Designing a nanobody against a SmpA/OmlA domain protein

How does a binder grip a surface where greasy side chains lie among charged and polar ones? Covering the former sheds water favorably, while burying the latter costs energy unless they find partners. That was the problem posed by the lipoprotein SmpA/OmlA domain-containing protein of Magnetospirillum sp. 64-120, whose site mixed strands with loops. All structures and binding effects here were computed, not measured, and may be mistaken.

Target sequence: MDTPADSASPPTAPDAVKPPPPPRPATPVPARVDPARLQGISGEQAVAMLGRPQADEPQQLGRLWRWRKGACVLTLALYPEVQGGGLRVVASDFTGTSDPGACLGAMTRPGAGDGR

Starting nanobody: QVQLQESGGGLVQAGGSLRLSCAVSGSISDFNVLDWYRQAPGKQRELVASLALGRYTNYADSVKGRFTITRDNAKNTVYLQMNSLKPEDTAVYYCHAFYIRGGRVTDIYFYWGQGTQVTVSS

Co-folded model of the target and the binder:
């Protein structure tokens, strides 16, 4: 004559008395990428490295391109090349991070850092 | 305040040479881009020569091999050497520059000179 004192089907799993397993290895940390690699690259190389910018604004005769990953924002200033109608990165700026190399590494598309 | 002042324009016969100068009232080594533009009557202003990051040079196809952009940091001057001039090179030539203050791309300063006339007679 047992009264079911339990409220509904509780998780009756007795606690696993084992200590918690060791932490799983964290998701691999992206390798740092040296921000100096941005200096002087073309707009096409920037897209190949970082994907399409999430913002693209005119600035005088050039462009500002932005990417965000978490709190980190990368802004590139690009200026027209005379030949080919392309663009060249002439400045870069990171905000929202104390480690631009880690930020750039997290933004870089897989394989884009391949030295080829 | 940074100011750009062009000089060295004038009248020259086809096949001749001129050297344009652009004096910069600040330190020229701080500029991210130093350019020469030109504008012929009735045409849009066009980029002719560019010196980016102190080392990447680019030229319009119409002047490549004839024009050379250089700078002299000690004199705070950028030059455009123009050789083998053609009547089609007749235009007002403008110096242009910008720099990033404090490393922040949102703090960019752009400067234009007032222009110097180049007239190439046939």
């Amino acid at each position: 004559m047992d009264t079911p004192a339990d409220s509904a089907s509780p998780p009756t799993a007795p606690d696993a008395v084992k200590p918690p397993p060791p932490p799983r290895p964290a998701t691999p940390v992206p390798a740092r990428v040296d921000p100096a690699r941005l200096q002087g690259i073309s707009g096409e190389q920037a897209v190949a490295m970082l994907g399409r910018p999430q913002a693209d604004e005119p600035q005088q005769l050039g462009r500002l391109w932005r990417w965000r990953k978490g709190a980190c924002v990368l802004t590139l200033a690009l200026y027209p090349e005379v030949q080919g109608g392309g663009l060249r990165v002439v400045a870069s700026d990171f905000t929202g991070t104390s480690d631009p190399g880690a930020c750039l590494g997290a933004m870089t598309r897989p394989g884009a850092g391949d030295g080829r | 305040q940074v100011q750009l002042q062009e000089s060295g324009g004038g009248l020259v016969q086809a096949g001749g040479s001129l050297r344009l100068s652009c004096a910069v009232s600040g330190s020229i080594s701080d500029f991210n881009v130093l350019d020469w533009y030109r504008q012929a009557p009735g045409k849009q202003r066009e980029l002719v020569a560019s010196l980016a990051l102190g080392r990447y040079t680019n030229y319009a196809d119409s002047v490549k091999g004839r024009f050379t952009i250089t700078r002299d940091n000690a004199k705070n001057t950028v030059y455009l050497q123009m050789n083998s001039l053609k009547p089609e090179d007749t235009a007002v030539y403008y110096c242009h520059a910008f720099y990033i203050r404090g490393g922040r791309v949102t703090d960019i300063y752009f400067y234009w000179g007032q222009g110097t006339q180049v007239t190439v007679s046939s």

Numbering runs sequentially along each chain and follows no antibody scheme. Each round changed the template, the best design so far, and every change was in the binder.

1. N32I in CDR1 was paired with Y56N in CDR2. N32 had hydrogen-bonded to the backbone of target V90, and Y56 had lain against target G40 and R88. When modeled, the pair appeared to impair binding, and the template stayed. No reliable pose emerged. Losing a hydrogen-bonding amide or a broad ring could each have been responsible.

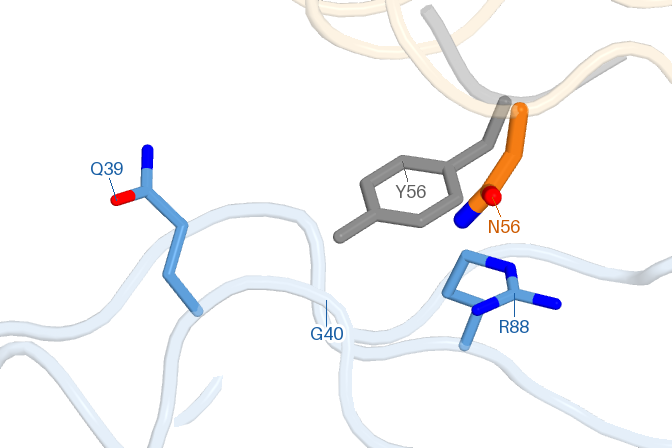
Y56N laid onto the earlier pose near target Q39, G40 and R88, with the old side chain gray, the new one orange and target residues blue. Here and below, any dashes link polar atoms that lie close in one sampled model; the text follows the consensus of the predictions, so the two can differ.

2. T106R and F110Q both fell in CDR3, where T106 had grazed target R66 and F110 had rested on target Q59 and Q60. They made predicted binding stronger and entered the template. R106 formed a salt bridge with target E57 and leaned on L64, despite the like charge of target R66 nearby. Q110 hydrogen-bonded to target Q60 and touched L61. Both plausibly suited this polar patch, though their shares could not be separated.

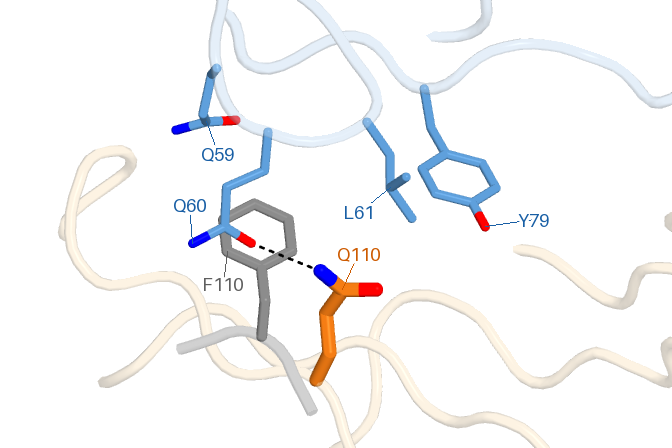
F110Q beside target Q59, Q60, L61 and Y79.

3. A52L enlarged a CDR2 residue that had only just reached target R88 and V90. Computed affinity stood above the template's, so the change was kept. L52 settled against target Y79 and R88, probably filling space that alanine had left empty. The gain came even though binder R106 lost its salt bridge in this model.

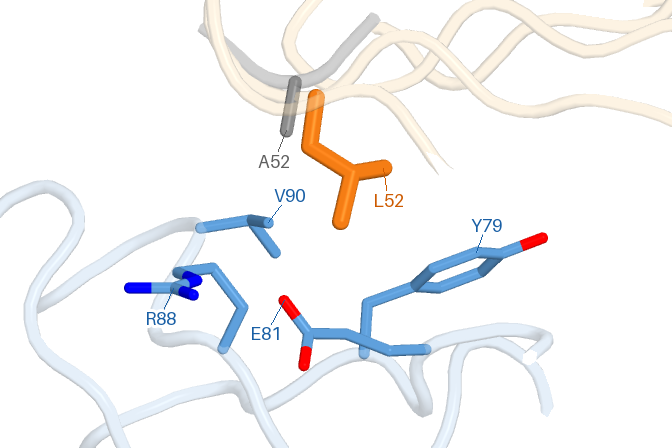
A52L among target Y79, E81, R88 and V90.

4. I100L and Q110D altered CDR3. I100 had sat on target A91, while Q110 by now only brushed target Q60. With these in the binder, predicted affinity fell, and neither was retained. L100 had no lasting contact, and D110 merely skimmed target Q60 and L61. Moving the branch point may have cost the fit at position 100, or the new charge may have lacked a partner.

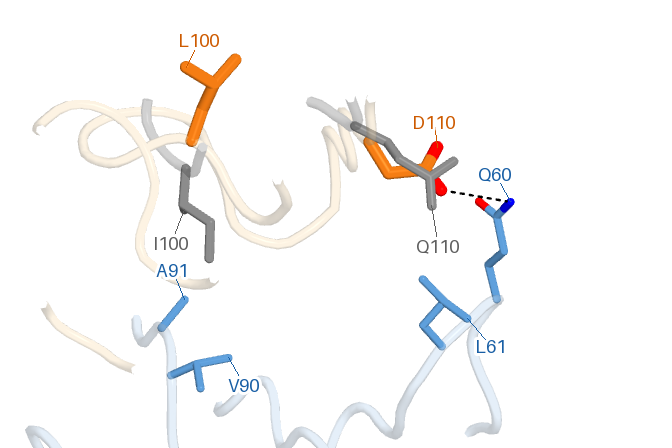
I100L and Q110D with target Q60, L61, V90 and A91.

5. Y59F in CDR2 came with V105W in CDR3. Y59 had been at the fringe of target V82 and Q83, whereas V105 had nestled among target L64, T75, A91 and D93. The variant was predicted to bind far worse and was dropped. F59 remained peripheral, but W105 lay against target R66, T75 and T95, away from L64 and A91. Tryptophan was probably too large for the valine's niche.

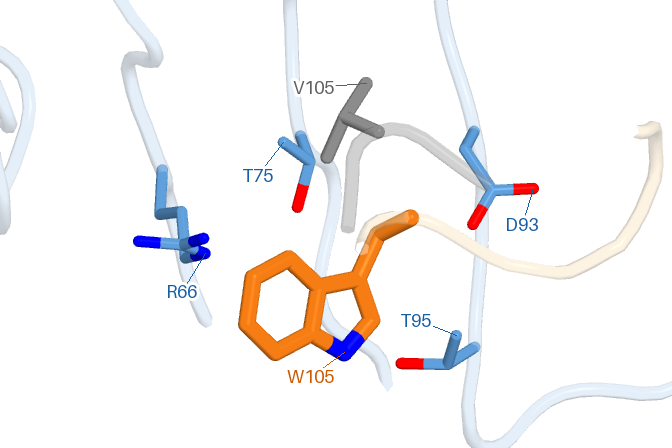
V105W, with the old binder laid onto the new pose, near target R66, T75, D93 and T95.

6. S50M in CDR2 and Q110L in CDR3 replaced polar residues that had lightly touched the target, S50 at Y79 and V82, and Q110 at Q60. In the model they appeared to impair binding severely and were discarded. The complex had no dependable pose, so contacts could not explain the loss.

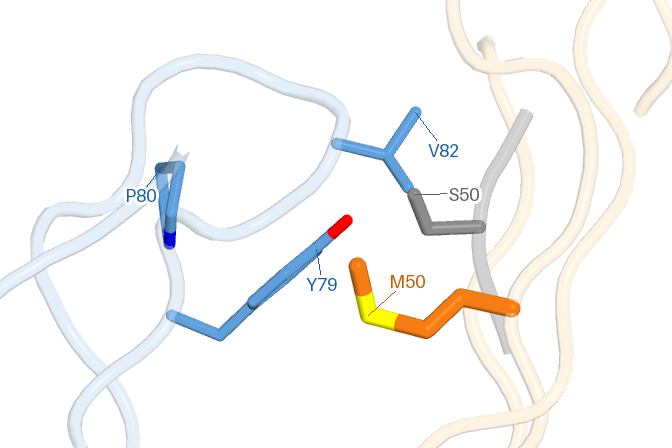
S50M near target Y79, P80 and V82.

7. L53I and N58S both changed CDR2. L53 had contacted target Q39 and V90, and N58 had met target E81 and V82, hydrogen-bonding to the V82 backbone. The pair made computed binding stronger and was carried forward. I53 stayed on target V90, while S58 kept the hydrogen bond and added target Q83. Binder V105 gained a backbone bond to target Q59, and binder R106 recovered its salt bridge. The more compact side chains may have let the whole binder seat better.

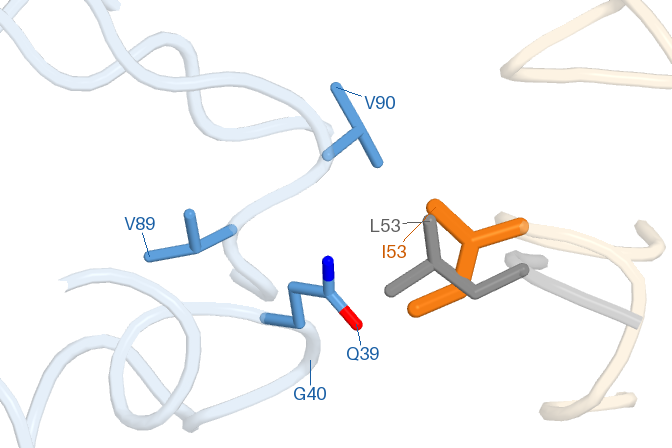
L53I beside target Q39, G40, V89 and V90.

8. Y56F in CDR2 accompanied F98L in CDR3. Y56 had covered target G40 and R88, and F98 had touched target Q60 and Y79. Predicted affinity stood above the template's, and both were adopted. F56 kept the same partners, suggesting that the hydroxyl was dispensable. L98 held target Y79, and binder Q110 again hydrogen-bonded to target Q60, perhaps because the smaller residue left it room. Binder D35 and L52 lost their contacts with target Y79, without canceling the gain.

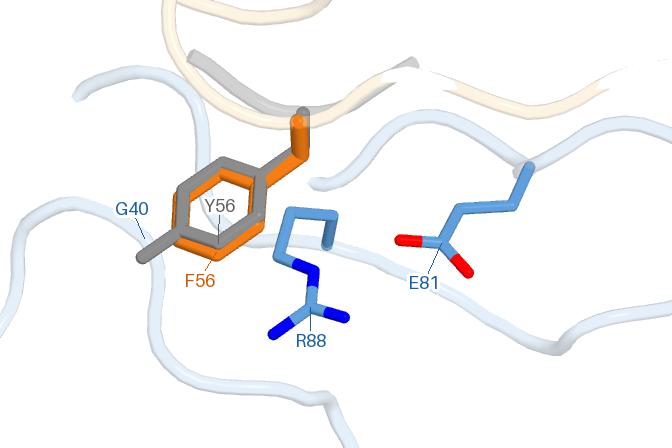
Y56F with target G40, E81 and R88.

9. V33T in CDR1 and L98G in CDR3 changed residues that had both pressed on target Y79. Once they were in the binder, modeled affinity fell sharply, and the template stood. T33 still reached target Y79, but G98 made no stable contact. Binder V105 lost its backbone bonds and R106 its salt bridge. Glycine probably both left a gap and loosened CDR3, although the more polar threonine may have contributed.

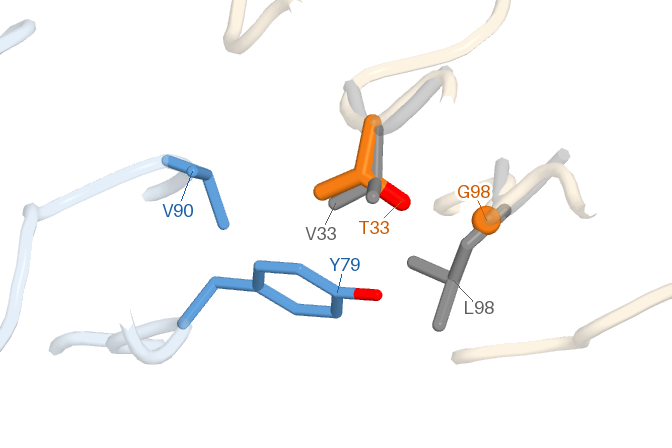
V33T and L98G near target Y79 and V90.

10. R55S and S58L returned to CDR2. R55 had skirted target Q39, while S58 had lain on target E81 and V82 and bonded to the V82 backbone. This variant was rejected as a much weaker predicted binder. It gave no trustworthy pose. Leucine's side chain could not make serine's hydrogen bond, which was one possible cause.

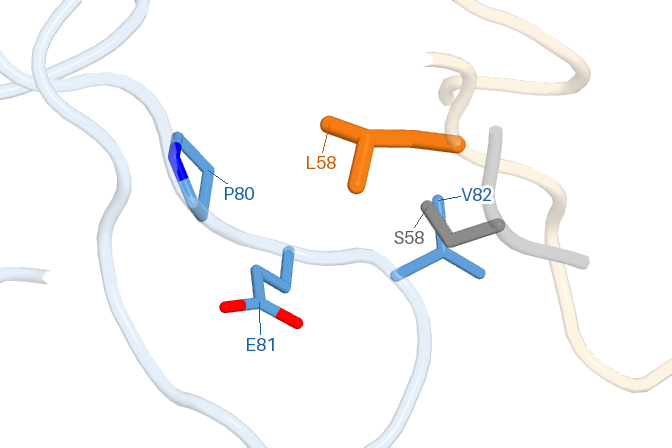
S58L beside target P80, E81 and V82.

11. S50H in CDR2 came with L98F, which restored the original CDR3 ring. S50 had scarcely met target V82, and L98 had rested on target Y79. The modeled changes appeared to impair binding and were left behind. H50 reached target Y79, E81 and V82, and F98 regained target Q60. Broader contact was therefore not enough, perhaps because the rings crowded the space around target Y79.

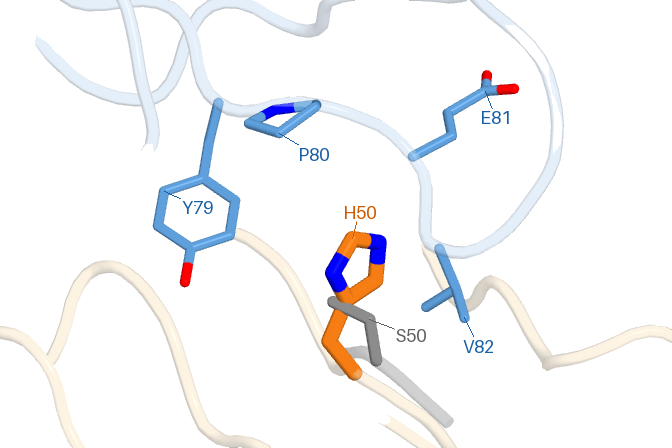
S50H among target Y79, P80, E81 and V82.

12. I53N put an amide in place of the CDR2 isoleucine on target V90. It made predicted binding far weaker and was not kept. N53 only hovered near target Q39, G40, V89 and V90, while binder S58 lost its bond to target V82 and binder V105 its bond to target D93. As a lone change, it suggested that nonpolar packing here steadied distant parts of the interface.

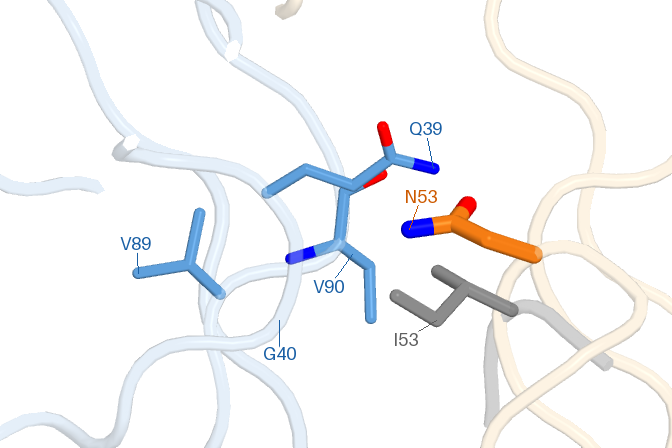
I53N near target Q39, G40, V89 and V90.

13. L52F and F56M changed CDR2 residues that shared target R88, with L52 also touching target V90 and F56 target G40. Computed affinity stood far below that of the template, which remained. No convincing pose was found. A ring may have been too bulky at position 52, or a flexible chain a poor substitute for the flat one at 56.

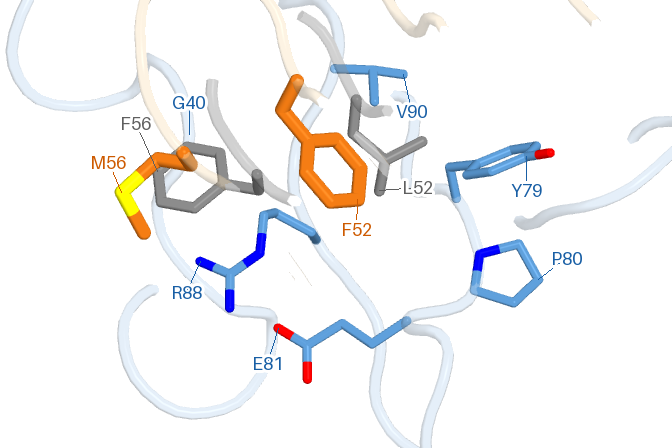
L52F and F56M with target G40, Y79, E81, R88 and V90.

14. N32F in CDR1 was combined with I53L, a reversion in CDR2. Both old residues had touched target V90, and N32 had also bonded to its backbone. With these installed, predicted affinity dropped steeply, so they were set aside. L53 contacted target Q39 and V90, but F32 hardly reached V90. Binder V105 lost its backbone bonds as binder R106 and I108 made others. Since leucine had served in earlier templates, the ring was the likelier disturbance.

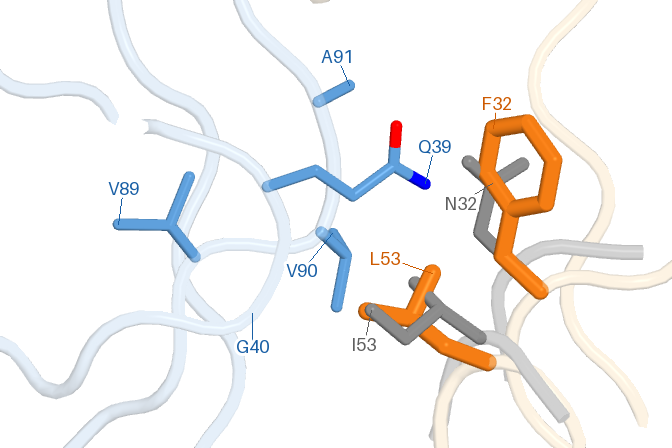
I53L and N32F near target Q39, G40, V89, V90 and A91.

15. N32Q lengthened the CDR1 amide that bonded to target V90, and Y59E charged a CDR2 position at the edge of target V82 and Q83. The variant was expected to bind worse and went no further. Q32 still touched target V90 but lacked the hydrogen bond, and E59 stayed marginal. Either the missing bond or the unpartnered charge might have been the cost.

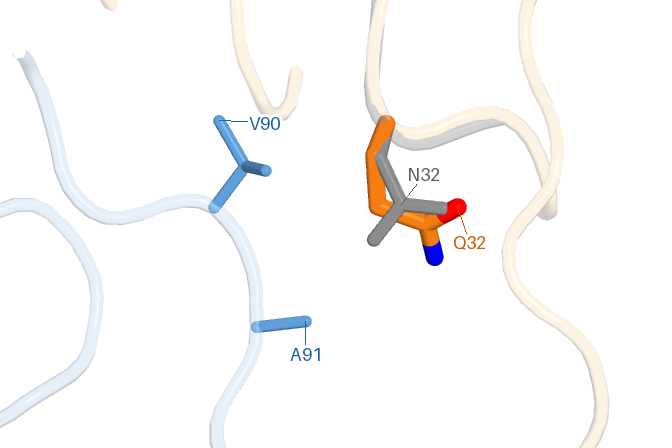
N32Q beside target V90 and A91.

16. S58K in CDR2 was joined by G103F in CDR3. S58 had been bonded to the backbone of target V82, and G103 had just brushed target S92 and D93. Modeling indicated severely impaired binding, and neither change survived. The pose was unresolved. Lysine might have been too long for serine's place, or the loop might have needed glycine's freedom to bend.

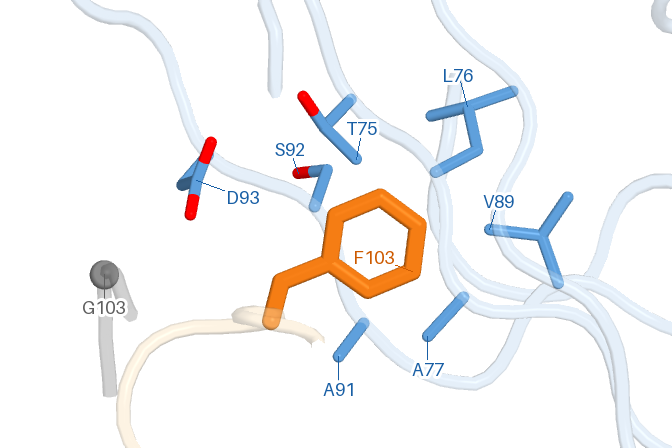
G103F laid onto the earlier pose near target T75, A77, A91, S92 and D93.

17. T57A trimmed a CDR2 residue with no consistent target contact. It made predicted binding stronger and joined the template. A57 likewise stayed clear of the target, but binder L52 regained target Y79. The effect was presumably indirect, perhaps through the shape of CDR2.

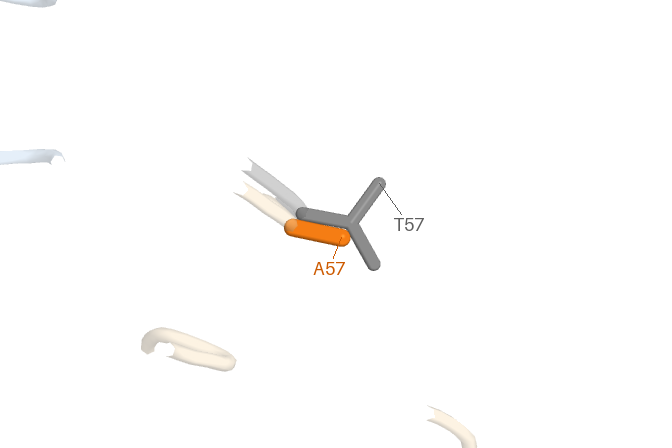
T57A, with no target residue close enough to be drawn.

18. N32K in CDR1 and S50R in CDR2 added positive charges. N32 had bonded to the backbone of target V90, and S50 had grazed target V82. Computed affinity stood about level with the template's, so the template stayed. K32 touched target V90 without the bond, while R50 hydrogen-bonded to the backbone of target P80. The gain may have offset the loss. Evidently N32 was not indispensable, and position 50 could accept a long side chain.

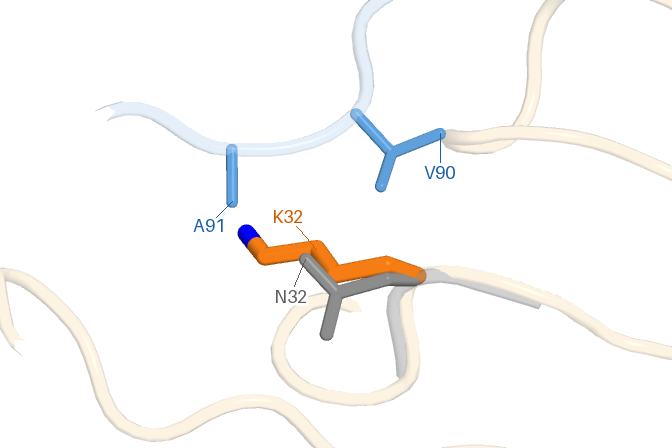
N32K beside target V90 and A91.

19. Q110T shortened the CDR3 residue that touched and hydrogen-bonded to target Q60. With it in the binder, predicted affinity roughly held, and it was not adopted. T110 made only glancing contact with target Q60, suggesting that the hydrogen bond itself was worth little.

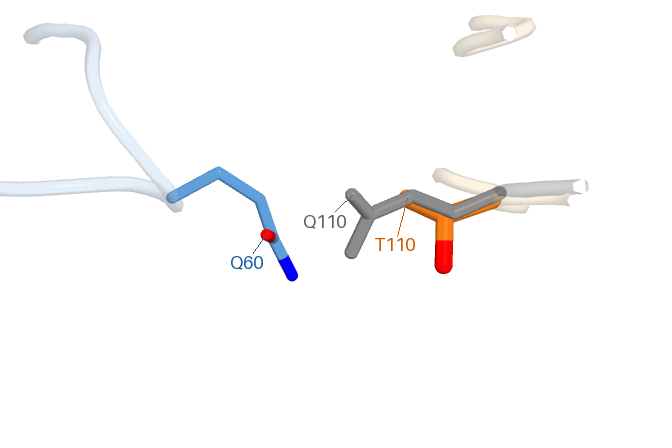
Q110T next to target Q60.

The best design was the template from round 17, carrying A52L, L53I, Y56F, T57A, N58S, F98L, T106R and F110Q. It was predicted to bind far better than the start, with a confidently modeled interface.

Final nanobody: QVQLQESGGGLVQAGGSLRLSCAVSGSISDFNVLDWYRQAPGKQRELVASLLIGRFASYADSVKGRFTITRDNAKNTVYLQMNSLKPEDTAVYYCHALYIRGGRVRDIYQYWGQGTQVTVSS

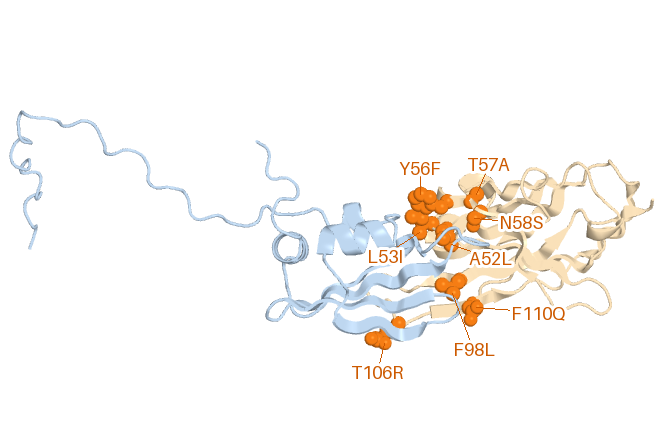
The whole final complex, with the target pale blue, the binder pale orange and side chains that differ from the start as orange spheres.

What did this target want? The predictions favored medium-sized nonpolar side chains over target Y79, V90 and A91, supplied by binder V33, L52, I53, L98 and I100, with a flat ring at binder position 56 against target G40 and R88. They favored a compact valine at binder position 105, tucked among target L64, T75 and A91 and bonding through its backbone to target Q59 and D93. Alanine was preferred to threonine at binder position 57, outside the contact surface.

Around this core, the predictions favored polar partners: binder S58 for the backbone of target V82, binder R106 for target E57, and a neutral polar residue at binder position 110 near target Q60. Binder N32 suited the backbone of target V90, though lysine was tolerated there alongside R50.

The clearest thing to avoid was a polar replacement for binder I53. Designs also fared poorly in the predictions with rings at binder positions 32, 52, 103 or 105, long side chains at 58, glycine at 98 or loss of the ring at 56, but those changes all came in pairs, so each warning is tentative.